Designing an antibody Fv against YhbY

The surface that this antibody Fv covers on YhbY, a bacterial RNA-binding protein involved in ribosome assembly, takes in the N-terminus, two alanine-rich helical faces, an acidic stretch running from a loop into a strand, and a charged loop built around a proline. Every structure and every verdict on binding here comes from computation, not experiment.

Target: MRLTGKQLRHLRALGHHLDPVVQLGKHGITDAVVAATNEAITVHELVKVKRSADCPTSKQDMAAELARALDAEVVQILGHTALLYRRHPDKPVIELPR

Starting design: VH: EVQLVESGGGLVQPKGSLKLSCAASGFDFGFLSMNWVRQAPGKGLEWVARIFSESLNYVTYYADSVKDRFTISRDDSQSMLYLQMNNLKTEDTAMYYCVRGVRLYWGQGTSVTVSS VL: DIQMTQSPASLSASVGETVTITCRASGNLYNILAWFQQKQGKSPQLLVYNAYRLADGVPSRFSGSGSGTQYSLKINSLQPEDFGSYYCQHKGIRQLTFGGGTKLEIK

The predicted pose of the binder on its target:
């Protein structure tokens, strides 16, 4: 299933002001980064992640690899940040339009 | 009420083939990875295969014991998960469970017996 | 690949007792660990996820704890319906890994 364009715009608007929950440094994606992001996305469904200048992982690879590790969807890649969304399968917190 | 209903199990001879199905309902099936997990009689749980959502390009992973013999697939429009099992061996004998990838939920299982 | 060792393999206890089941991993799981209960002839049911979060409908006598490479499931004041098998489970990037299980029997 894919999010609609309207749903993506809604999530991007919600995510605009979010502070990153993790920042990827020189070691790129580590198990610690995955775990910290998993804790945040479990509670919030929508989270922002950021890469630092010394991160060897490209922004595209950061988004794709974290999304696979977390069973999440990439909502946006913007500069050094990505928005990841994982809808709670039973009790979603974020209301999606339509 | 989440439901995962497996079907397609049965008795099959070694080197035979079988296709398992899992019908999902009560949750947003298309957003989640799905798994097959098996349990041989009197034994523990063994992960078999995983398939990711469409947004993750339906990427698949397999346990080494089934790689190149089993194929996991899904049909999101019908909320169905499949496992095509080829070149079956006696060690594939198990209860096969359909398992949701987030907040894991297990179906009731379908039994596969590989025996001469 | 992460290897998980669950202990004890079997455990006898009486109704009303408190028991603890332990899962050790070959590497840090960073709290990505779940506990399942499997009654005889039934499929596994989720008890605890993210090491410490109770699944919906699970009685509060169940609790998960731990960090790093060692995690525990505690069952306070055992009830007759608590007897069965228990499994720990880790979700890695590619695969699911299960502990070997603990059979909890009535004494």
């Amino acid at each position: 299933m894919r999010l609609t364009g309207k749903q993506l715009r809604h999530l991007r608007a919600l995510g605009h002001h979010l502070d990153p929950v993790v920042q990827l440094g020189k070691h790129g994606i580590t198990d610690a980064v995955v775990a910290a992001t998993n804790e945040a996305i479990t509670v919030h469904e929508l989270v922002k992640v950021k890469r630092s200048a010394d991160c060897p992982t490209s922004k595209q690879d950061m988004a794709a690899e974290l999304a696979r590790a977390l069973d999440a969807e990439v909502v946006q890649i913007l500069g050094h940040t990505a928005l990841l969304y994982r809808r709670h399968p039973d009790k979603p917190v974020i209301e999606l339009p339509r | 009420e989440v439901q995962l209903v497996e079907s397609g199990g049965g008795l099959v001879q070694p080197k035979g083939s079988l296709k398992l199905s899992c019908a999902a309902s009560g949750f947003d099936f298309g957003f989640l990875s799905m798994n097959w997990v098996r349990q041989a009689p009197g034994k523990g749980l063994e992960w078999v295969a995983r398939i990711f959502s469409e947004s993750l390009n339906y990427v698949t992973y397999y346990a080494d014991s089934v790689k190149d013999r089993f194929t996991i697939s899904r049909d999101d429009s019908q909320s169905m998960l499949y496992l095509q099992m080829n070149n079956l061996k006696t060690e594939d004998t198990a209860m096969y469970y359909c398992v949701r990838g987030v907040r894991l939920y297990w179906g009731q299982g379908t039994s596969v017996t590989v025996s001469s | 690949d992460i290897q998980m060792t669950q202990s004890p393999a079997s455990l006898s206890a009486s109704v009303g007792e408190t028991v603890t089941i332990t899962c050790r991993a070959s590497g840090n799981l960073y709290n990505i660990l779940a506990w399942f209960q499997q009654k005889q002839g039934k499929s596994p049911q989720l008890l605890v996820y993210n090491a410490y979060r109770l699944a919906d409908g699970v009685p509060s006598r169940f609790s998960g704890s731990g960090s790093g490479t060692q995690y525990s499931l505690k069952i306070n004041s055992l009830q007759p319906e608590d007897f069965g098998s228990y499994y720990c489970q880790h979700k890695g990037i590619r695969q699911l890994t299960f502990g070997g299980g603990t059979k909890l029997e009535i004494k």

Numbering runs sequentially along each chain rather than by an antibody scheme. Binder residues are marked heavy or light, and unmarked residues belong to the target. At the outset, heavy Ser33, heavy Arg50 and light Lys91 converge on Asp71. The heavy chain also reaches Met1 to Leu3 and the loop around Pro89, while the light chain lies along the helix from Asp31 to Thr42. Each step applies script-chosen substitutions to the current lead, the best design so far.

1. Heavy R103Q + light Y30N gives a gain in predicted affinity over the starting design and becomes the current lead. Heavy Gln103 rests against His88 and Pro89 as the arginine did, but without its hydrogen bond to His88. Light Asn30 keeps Asp31 and Ala35 and trades Ala32 for Val34. Heavy Ser55 also loses its hydrogen bond to Glu73, so the contacts leave the gain unexplained.

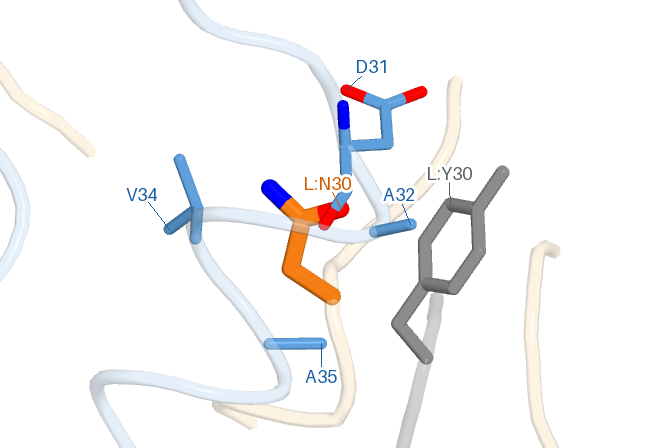
Light Y30N beside Asp31, Ala32, Val34 and Ala35, with the old side chain gray, the new one orange and target residues blue. These views use one predicted model apiece and draw its polar contacts as dashes; the text goes by what most predictions agree on, which may be fewer bonds.

2. Taken together, heavy F27I + heavy G101S appear to disfavor binding in the model, and the current lead stands. Heavy position 27 shifts from grazing Pro89 to grazing Asp90, and heavy position 101 still only brushes Asp71. The cost may be indirect, since light Lys91 now sits near the likewise positive Arg86, and Arg68 exchanges heavy Leu56 for light Ile93.

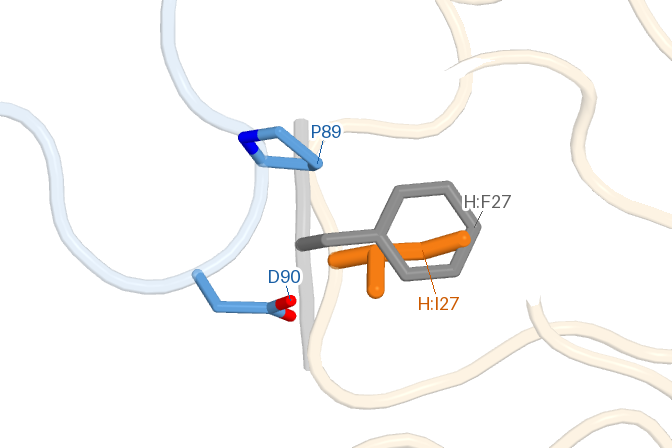
Heavy F27I beside target Pro89 and Asp90.

3. Against the target, heavy F31Y + light K91G is predicted to perform worse than the current lead and is set aside. Heavy Phe31 covers Met1, Arg2, Leu3 and Arg87, whereas tyrosine keeps only Leu3 and Arg87. Light Gly91 forfeits the lysine's salt bridge to Asp71, and heavy Val102 leaves Pro89. Either the thinner packing or the missing charge pair could be responsible.

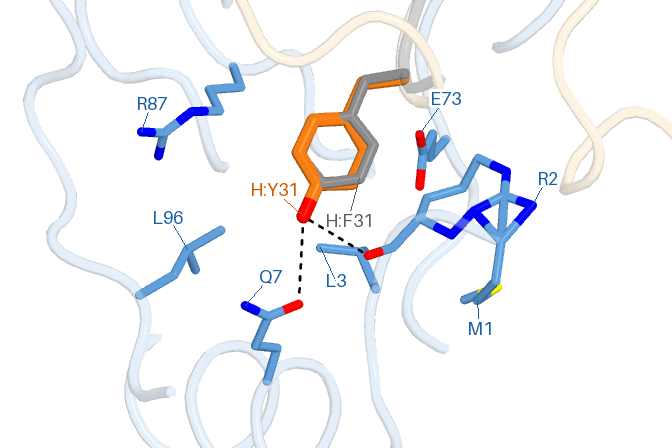
Heavy F31Y among target residues including Met1, Arg2, Leu3 and Arg87.

4. With heavy L56N + light I32T, the result is a tighter predicted binder than the current lead, and both substitutions are carried forward. Heavy Leu56 simply lies against Ala67 and Arg68. Asparagine keeps the Arg68 contact and hydrogen bonds to the backbone of Arg68 and Ala72, while light position 32 moves from Asn38 to Ala35. An amide can satisfy exposed backbone groups as leucine cannot, which plausibly helps, although packing also shifts elsewhere and neither substitution is tested alone.

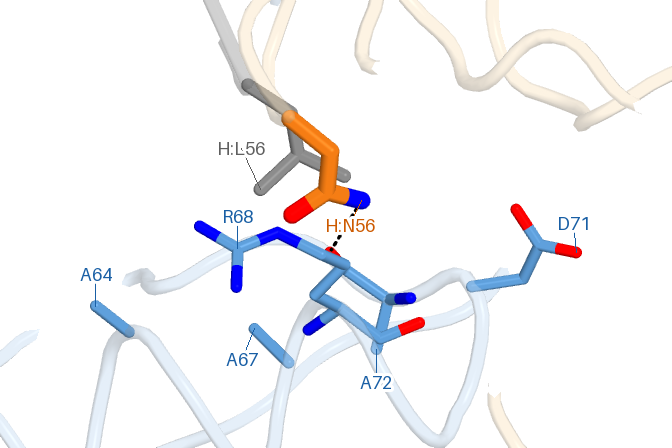
Heavy L56N near target Ala67, Arg68, Asp71 and Ala72.

5. Applied to the current lead, heavy F52E + heavy Q103R strongly disfavors predicted binding and is dropped. Beforehand, heavy Phe52 lies against Arg68 and heavy Gln103 against His88 and Pro89. Afterward, the Fv cannot be placed reliably, so its contacts are unknown. Because the starting design accommodates heavy Arg103, suspicion falls on the loss of the aromatic ring.

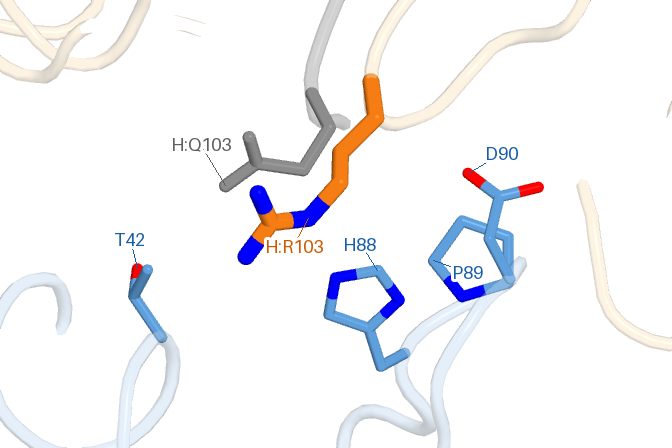
Heavy Q103R beside target Thr42, His88, Pro89 and Asp90.

6. Benchmarked against the current lead, heavy F31Y + heavy N56L ranks far lower for predicted binding and is not kept. Heavy Tyr31 holds Met1 and picks up Arg87, but lets go of Arg2, Leu3 and Glu73. Heavy Leu56 touches Ala67, Arg68 and Asp71, yet its side chain cannot hydrogen bond to the target backbone. Both losses probably matter, despite a new backbone bond between heavy Gly30 and Met1.

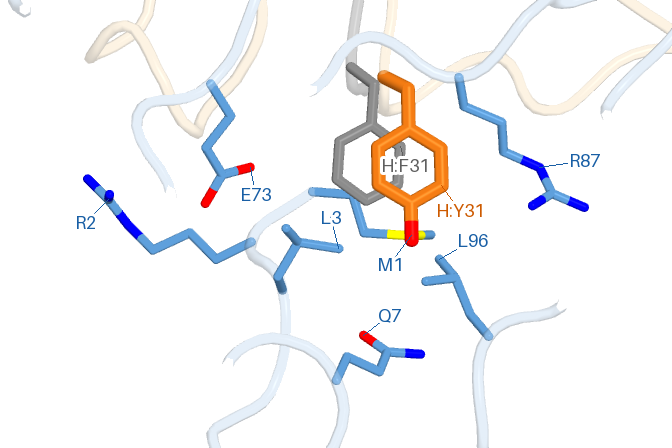
Heavy F31Y near target Met1, Arg2, Leu3, Glu73 and Arg87.

7. Heavy N56Q + heavy R100L brings a loss in predicted affinity, leaving the current lead in place. Heavy Gln56 still meets Arg68 but makes no backbone hydrogen bonds, suggesting that an extra methylene misplaces the amide. Heavy Leu100 retains Pro89 while giving up the arginine's salt bridge to Asp90, and the light Lys91 bridge to Asp71 also goes. Added packing around Pro89 apparently cannot make up the difference.

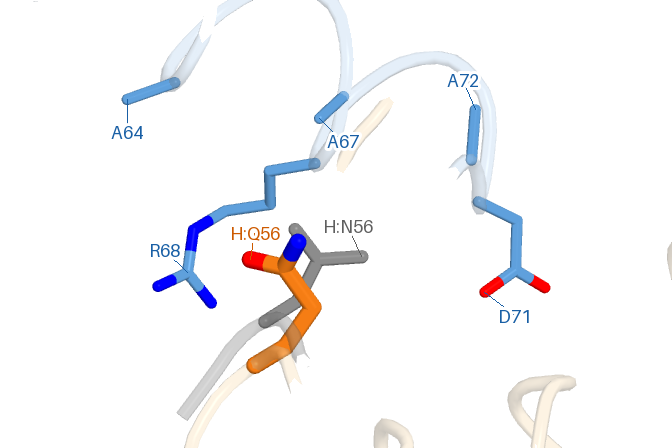
Heavy N56Q near target Ala67, Arg68, Asp71 and Ala72.

8. As a pair, heavy S33Y + light Y52N appear to disfavor modelled binding strongly and are discarded. Heavy Tyr33 keeps the backbone hydrogen bond to Asp71 but replaces the serine's side-chain bond with packing. Heavy Arg50 loses its salt bridge there too, as though the ring crowds the site. Light Asn52, shorter than tyrosine, no longer bonds to Glu39.

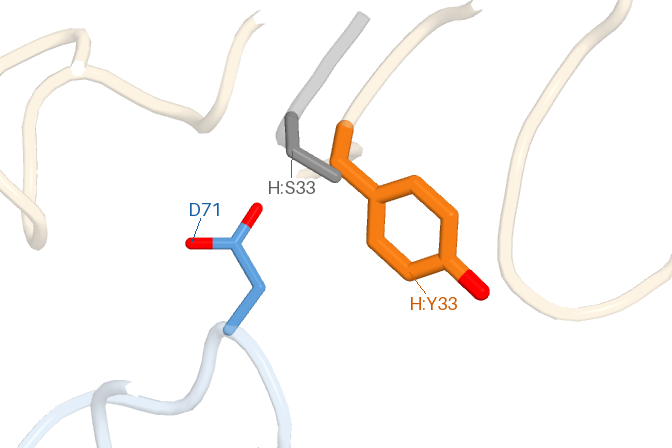
Heavy S33Y beside target Asp71.

9. Against the target, heavy Q103D + light Y52F is computed to fare far worse than the current lead, which stays. Heavy Asp103 gives up the glutamine's contact with His88 and Pro89 and puts a negative charge near Asp90, where repulsion is likely. Light Phe52 lacks the hydroxyl that bonds to Glu39 and makes no lasting contact. The light Lys91 bridge to Asp71 is also lost.

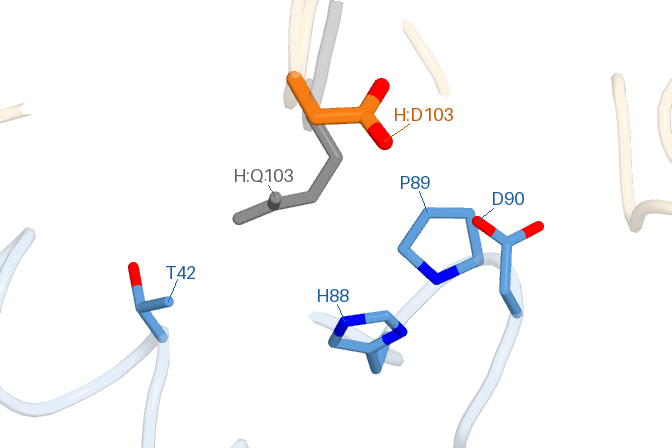
Heavy Q103D beside target Thr42, His88, Pro89 and Asp90.

10. With light T32I + light R53F, the result is a looser predicted binder than the current lead, and neither substitution is retained. Light Thr32 sits against Ala35, whereas isoleucine only skims Ala35 and Asn38. Light Phe53 loses the arginine's marginal contact with Glu39. Removing a positive charge near that acid may cost more than so faint a contact suggests.

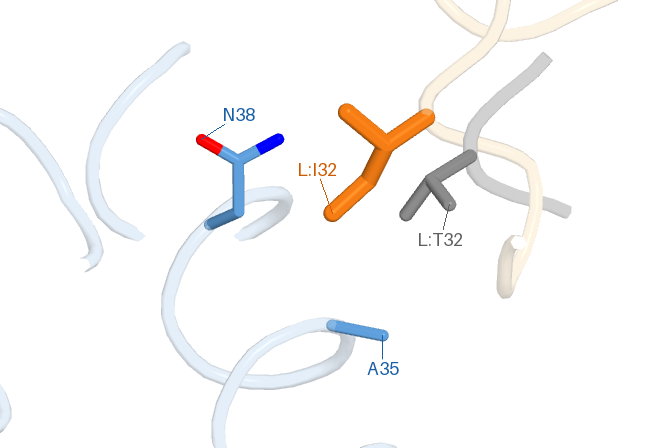
Light T32I beside target Ala35 and Asn38.

11. Applied to the current lead, heavy G30A + heavy F31W disfavors predicted binding and is set aside. Heavy Ala30 loses the glycine's glancing contact with Met1. Heavy Trp31 keeps Leu3 and Glu73 and reaches Tyr85, but leaves Met1 and Arg2. The larger ring seems to fit the target's N-terminus less well than phenylalanine.

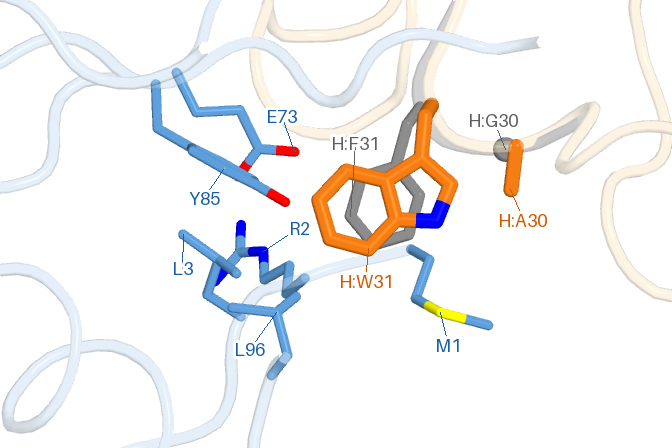
Heavy G30A + heavy F31W near target Met1, Arg2, Leu3, Glu73 and Tyr85.

12. Compared with the current lead, heavy F27Y + light N50H ranks higher for predicted binding and takes its place. Heavy Tyr27 settles onto Pro89, which phenylalanine only grazes. Light Asn50 by now merely brushes Asn38 and Glu39, whereas histidine hydrogen bonds to Asn38 and lies against Glu39 and Thr42. Aromatic rings pair well with proline, and histidine offers both a flat face and polar atoms, so either could contribute.

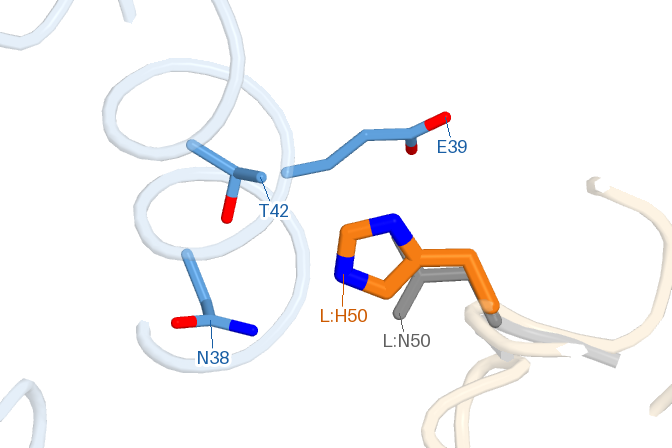
Light N50H beside target Asn38, Glu39 and Thr42.

13. Heavy L32F + light I93L produces a loss in predicted affinity and is not adopted. Heavy Phe32 adds Arg87 to the existing Pro89 contact, and light Leu93 adds Val34 to Ala69. Packing grows elsewhere as well, so the contacts do not account for the result.

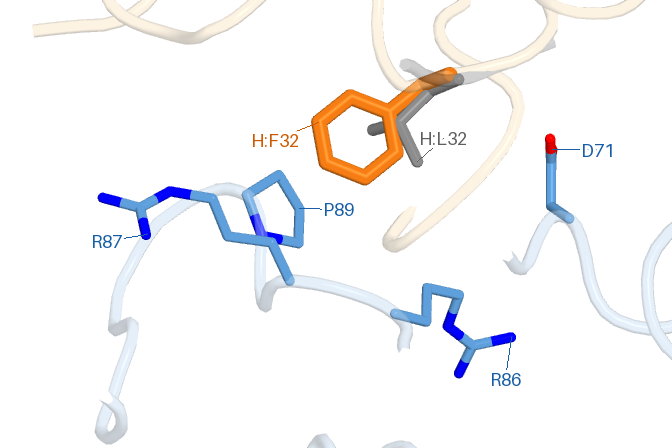
Heavy L32F near target Asp71, Arg86, Arg87 and Pro89.

14. Taken together, heavy R100K + light R53K appear to disfavor computed binding severely, and the current lead stands. Heavy Arg100 lies on Pro89 and pairs with Asp90, and light Arg53 now pairs with Glu39. With the lysines, no dependable arrangement of the complex emerges. Since charge is conserved, arginine's reach or broad hydrogen-bonding head probably matters at one or both positions.

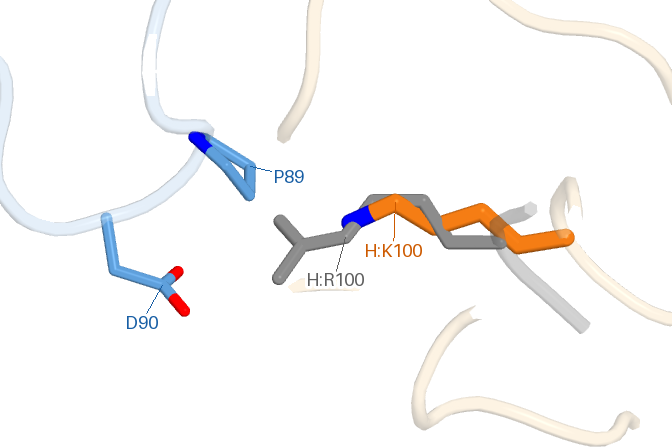
Heavy R100K beside target Pro89 and Asp90.

15. Against the target, light N30V + light H50N is expected to do worse than the current lead and is dropped. Light Val30 keeps Ala32 and Ala35 and adds Asp31. Light Asn50, however, loses the histidine's bond to Asn38 and its hold on Glu39 and Thr42. This mirrors step 12 and strengthens the case for histidine without isolating it.

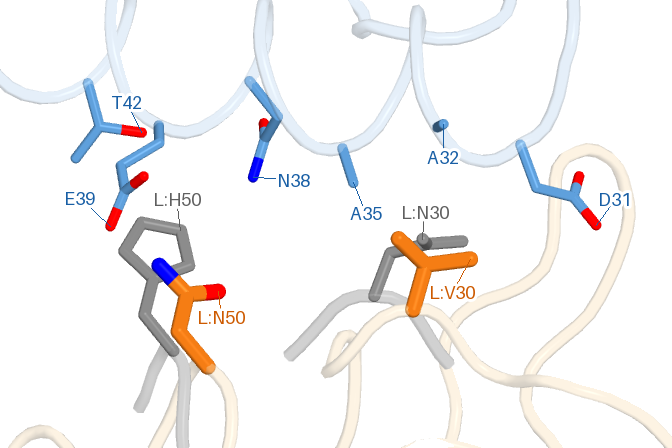
Light N30V + light H50N along target Asp31, Ala32, Ala35, Asn38, Glu39 and Thr42.

16. With heavy G101D + light N31A, the result is a far looser predicted binder, so the current lead is kept. Heavy Gly101 just grazes Asp71, and light Asn31 has no persistent target contact. The variant's position on the target is too uncertain to read, but a new carboxylate beside Asp71 would plausibly bring both crowding and repulsion.

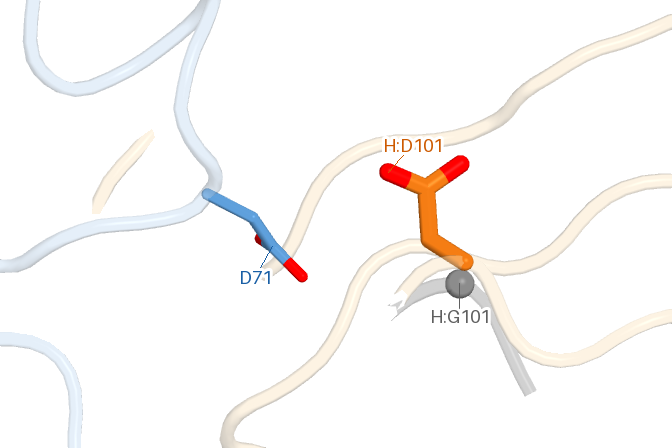
Heavy G101D beside target Asp71.

17. Applied to the current lead, heavy F31Y + heavy F52D strongly disfavors modelled binding and is discarded. Heavy Tyr31 retains Met1 but loses Arg2, Leu3 and Glu73. Heavy Asp52 scarcely reaches Arg68 despite its opposite charge, suggesting that a ring serves this spot better. Heavy Arg50 also loses its bridge to Asp71, and light His50 its bond to Asn38.

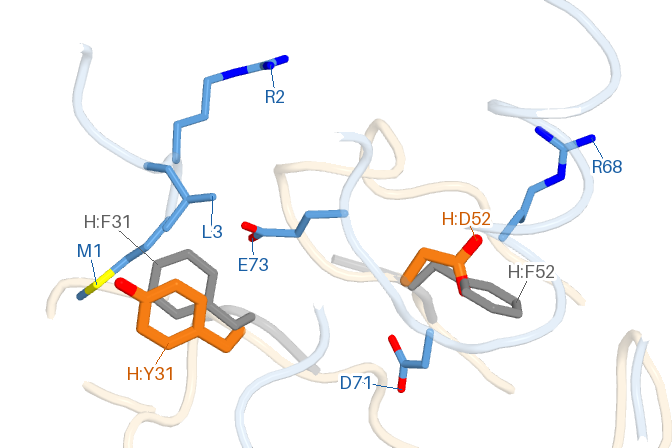
Heavy F31Y + heavy F52D near target Met1, Arg2, Leu3, Arg68, Asp71 and Glu73.

18. Benchmarked against the current lead, heavy E54V + heavy S55T ranks far lower for predicted binding and is not kept. Heavy Glu54 forms a salt bridge with Arg2 and a hydrogen bond to the Met1 backbone, whereas valine only brushes Arg2. Heavy Thr55 touches Glu73 without the serine's hydrogen bond, and light His50 slips from Asn38 and Thr42. The lost polar pairings are the likely cause.

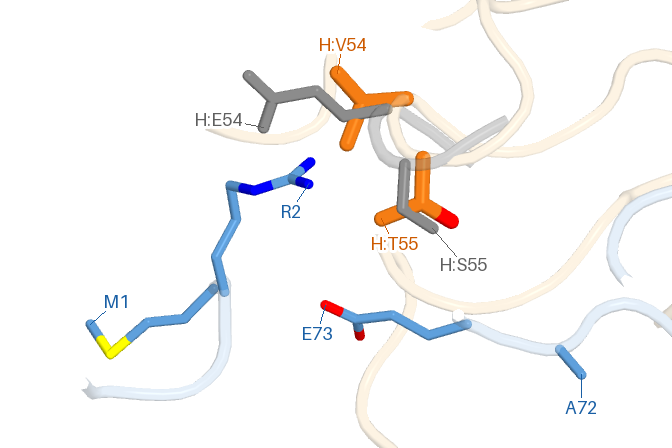
Heavy E54V + heavy S55T beside target Met1, Arg2, Ala72 and Glu73.

The best design overall is the lead from step 12, which carries heavy F27Y + L56N + R103Q and light Y30N + I32T + N50H. It ranks far above the starting design for predicted binding, and its interface is modelled with confidence.

Final design: VH: EVQLVESGGGLVQPKGSLKLSCAASGYDFGFLSMNWVRQAPGKGLEWVARIFSESNNYVTYYADSVKDRFTISRDDSQSMLYLQMNNLKTEDTAMYYCVRGVQLYWGQGTSVTVSS VL: DIQMTQSPASLSASVGETVTITCRASGNLNNTLAWFQQKQGKSPQLLVYHAYRLADGVPSRFSGSGSGTQYSLKINSLQPEDFGSYYCQHKGIRQLTFGGGTKLEIK

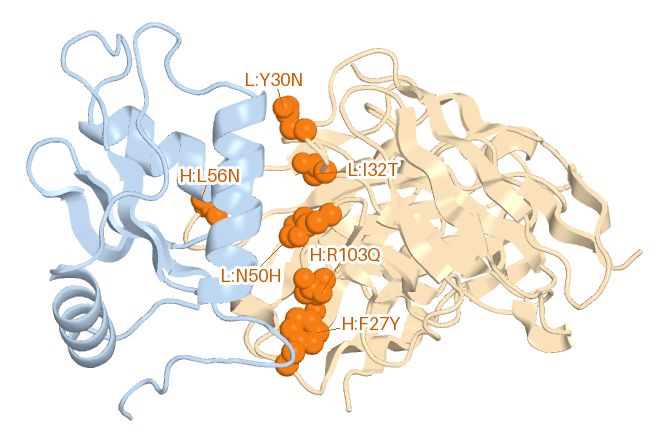
The final complex, with the target pale blue, the binder pale orange and side chains that differ from the start as orange spheres.

Because the substitutions come in pairs, what YhbY wants at any single position is an inference. The predictions favor a polar center in which a small hydroxyl residue, heavy Ser33, joins heavy Arg50 and light Lys91 around Asp71. Beside it they favor the ring of heavy Phe52 on Arg68 and the short amide of heavy Asn56 on the target backbone. At the N-terminal patch they prefer heavy Phe31 for packing, heavy Glu54 for Arg2 and heavy Ser55 for Glu73. The Pro89 loop is best served by aromatic heavy Tyr27, neutral heavy Gln103 and heavy Arg100 paired with Asp90. Along the helix bearing Asn38 and Glu39, the favored side chains combine reach with hydrogen bonding, as light His50, light Tyr52 and light Arg53 do.

The predictions count against acids at heavy positions 52, 101 and 103, larger rings at heavy position 31, bulk at heavy position 33, and replacing both heavy Arg100 and light Arg53 with lysine. Above all, they favor keeping well-placed hydrogen bonds and salt bridges over trading them for more nonpolar contact.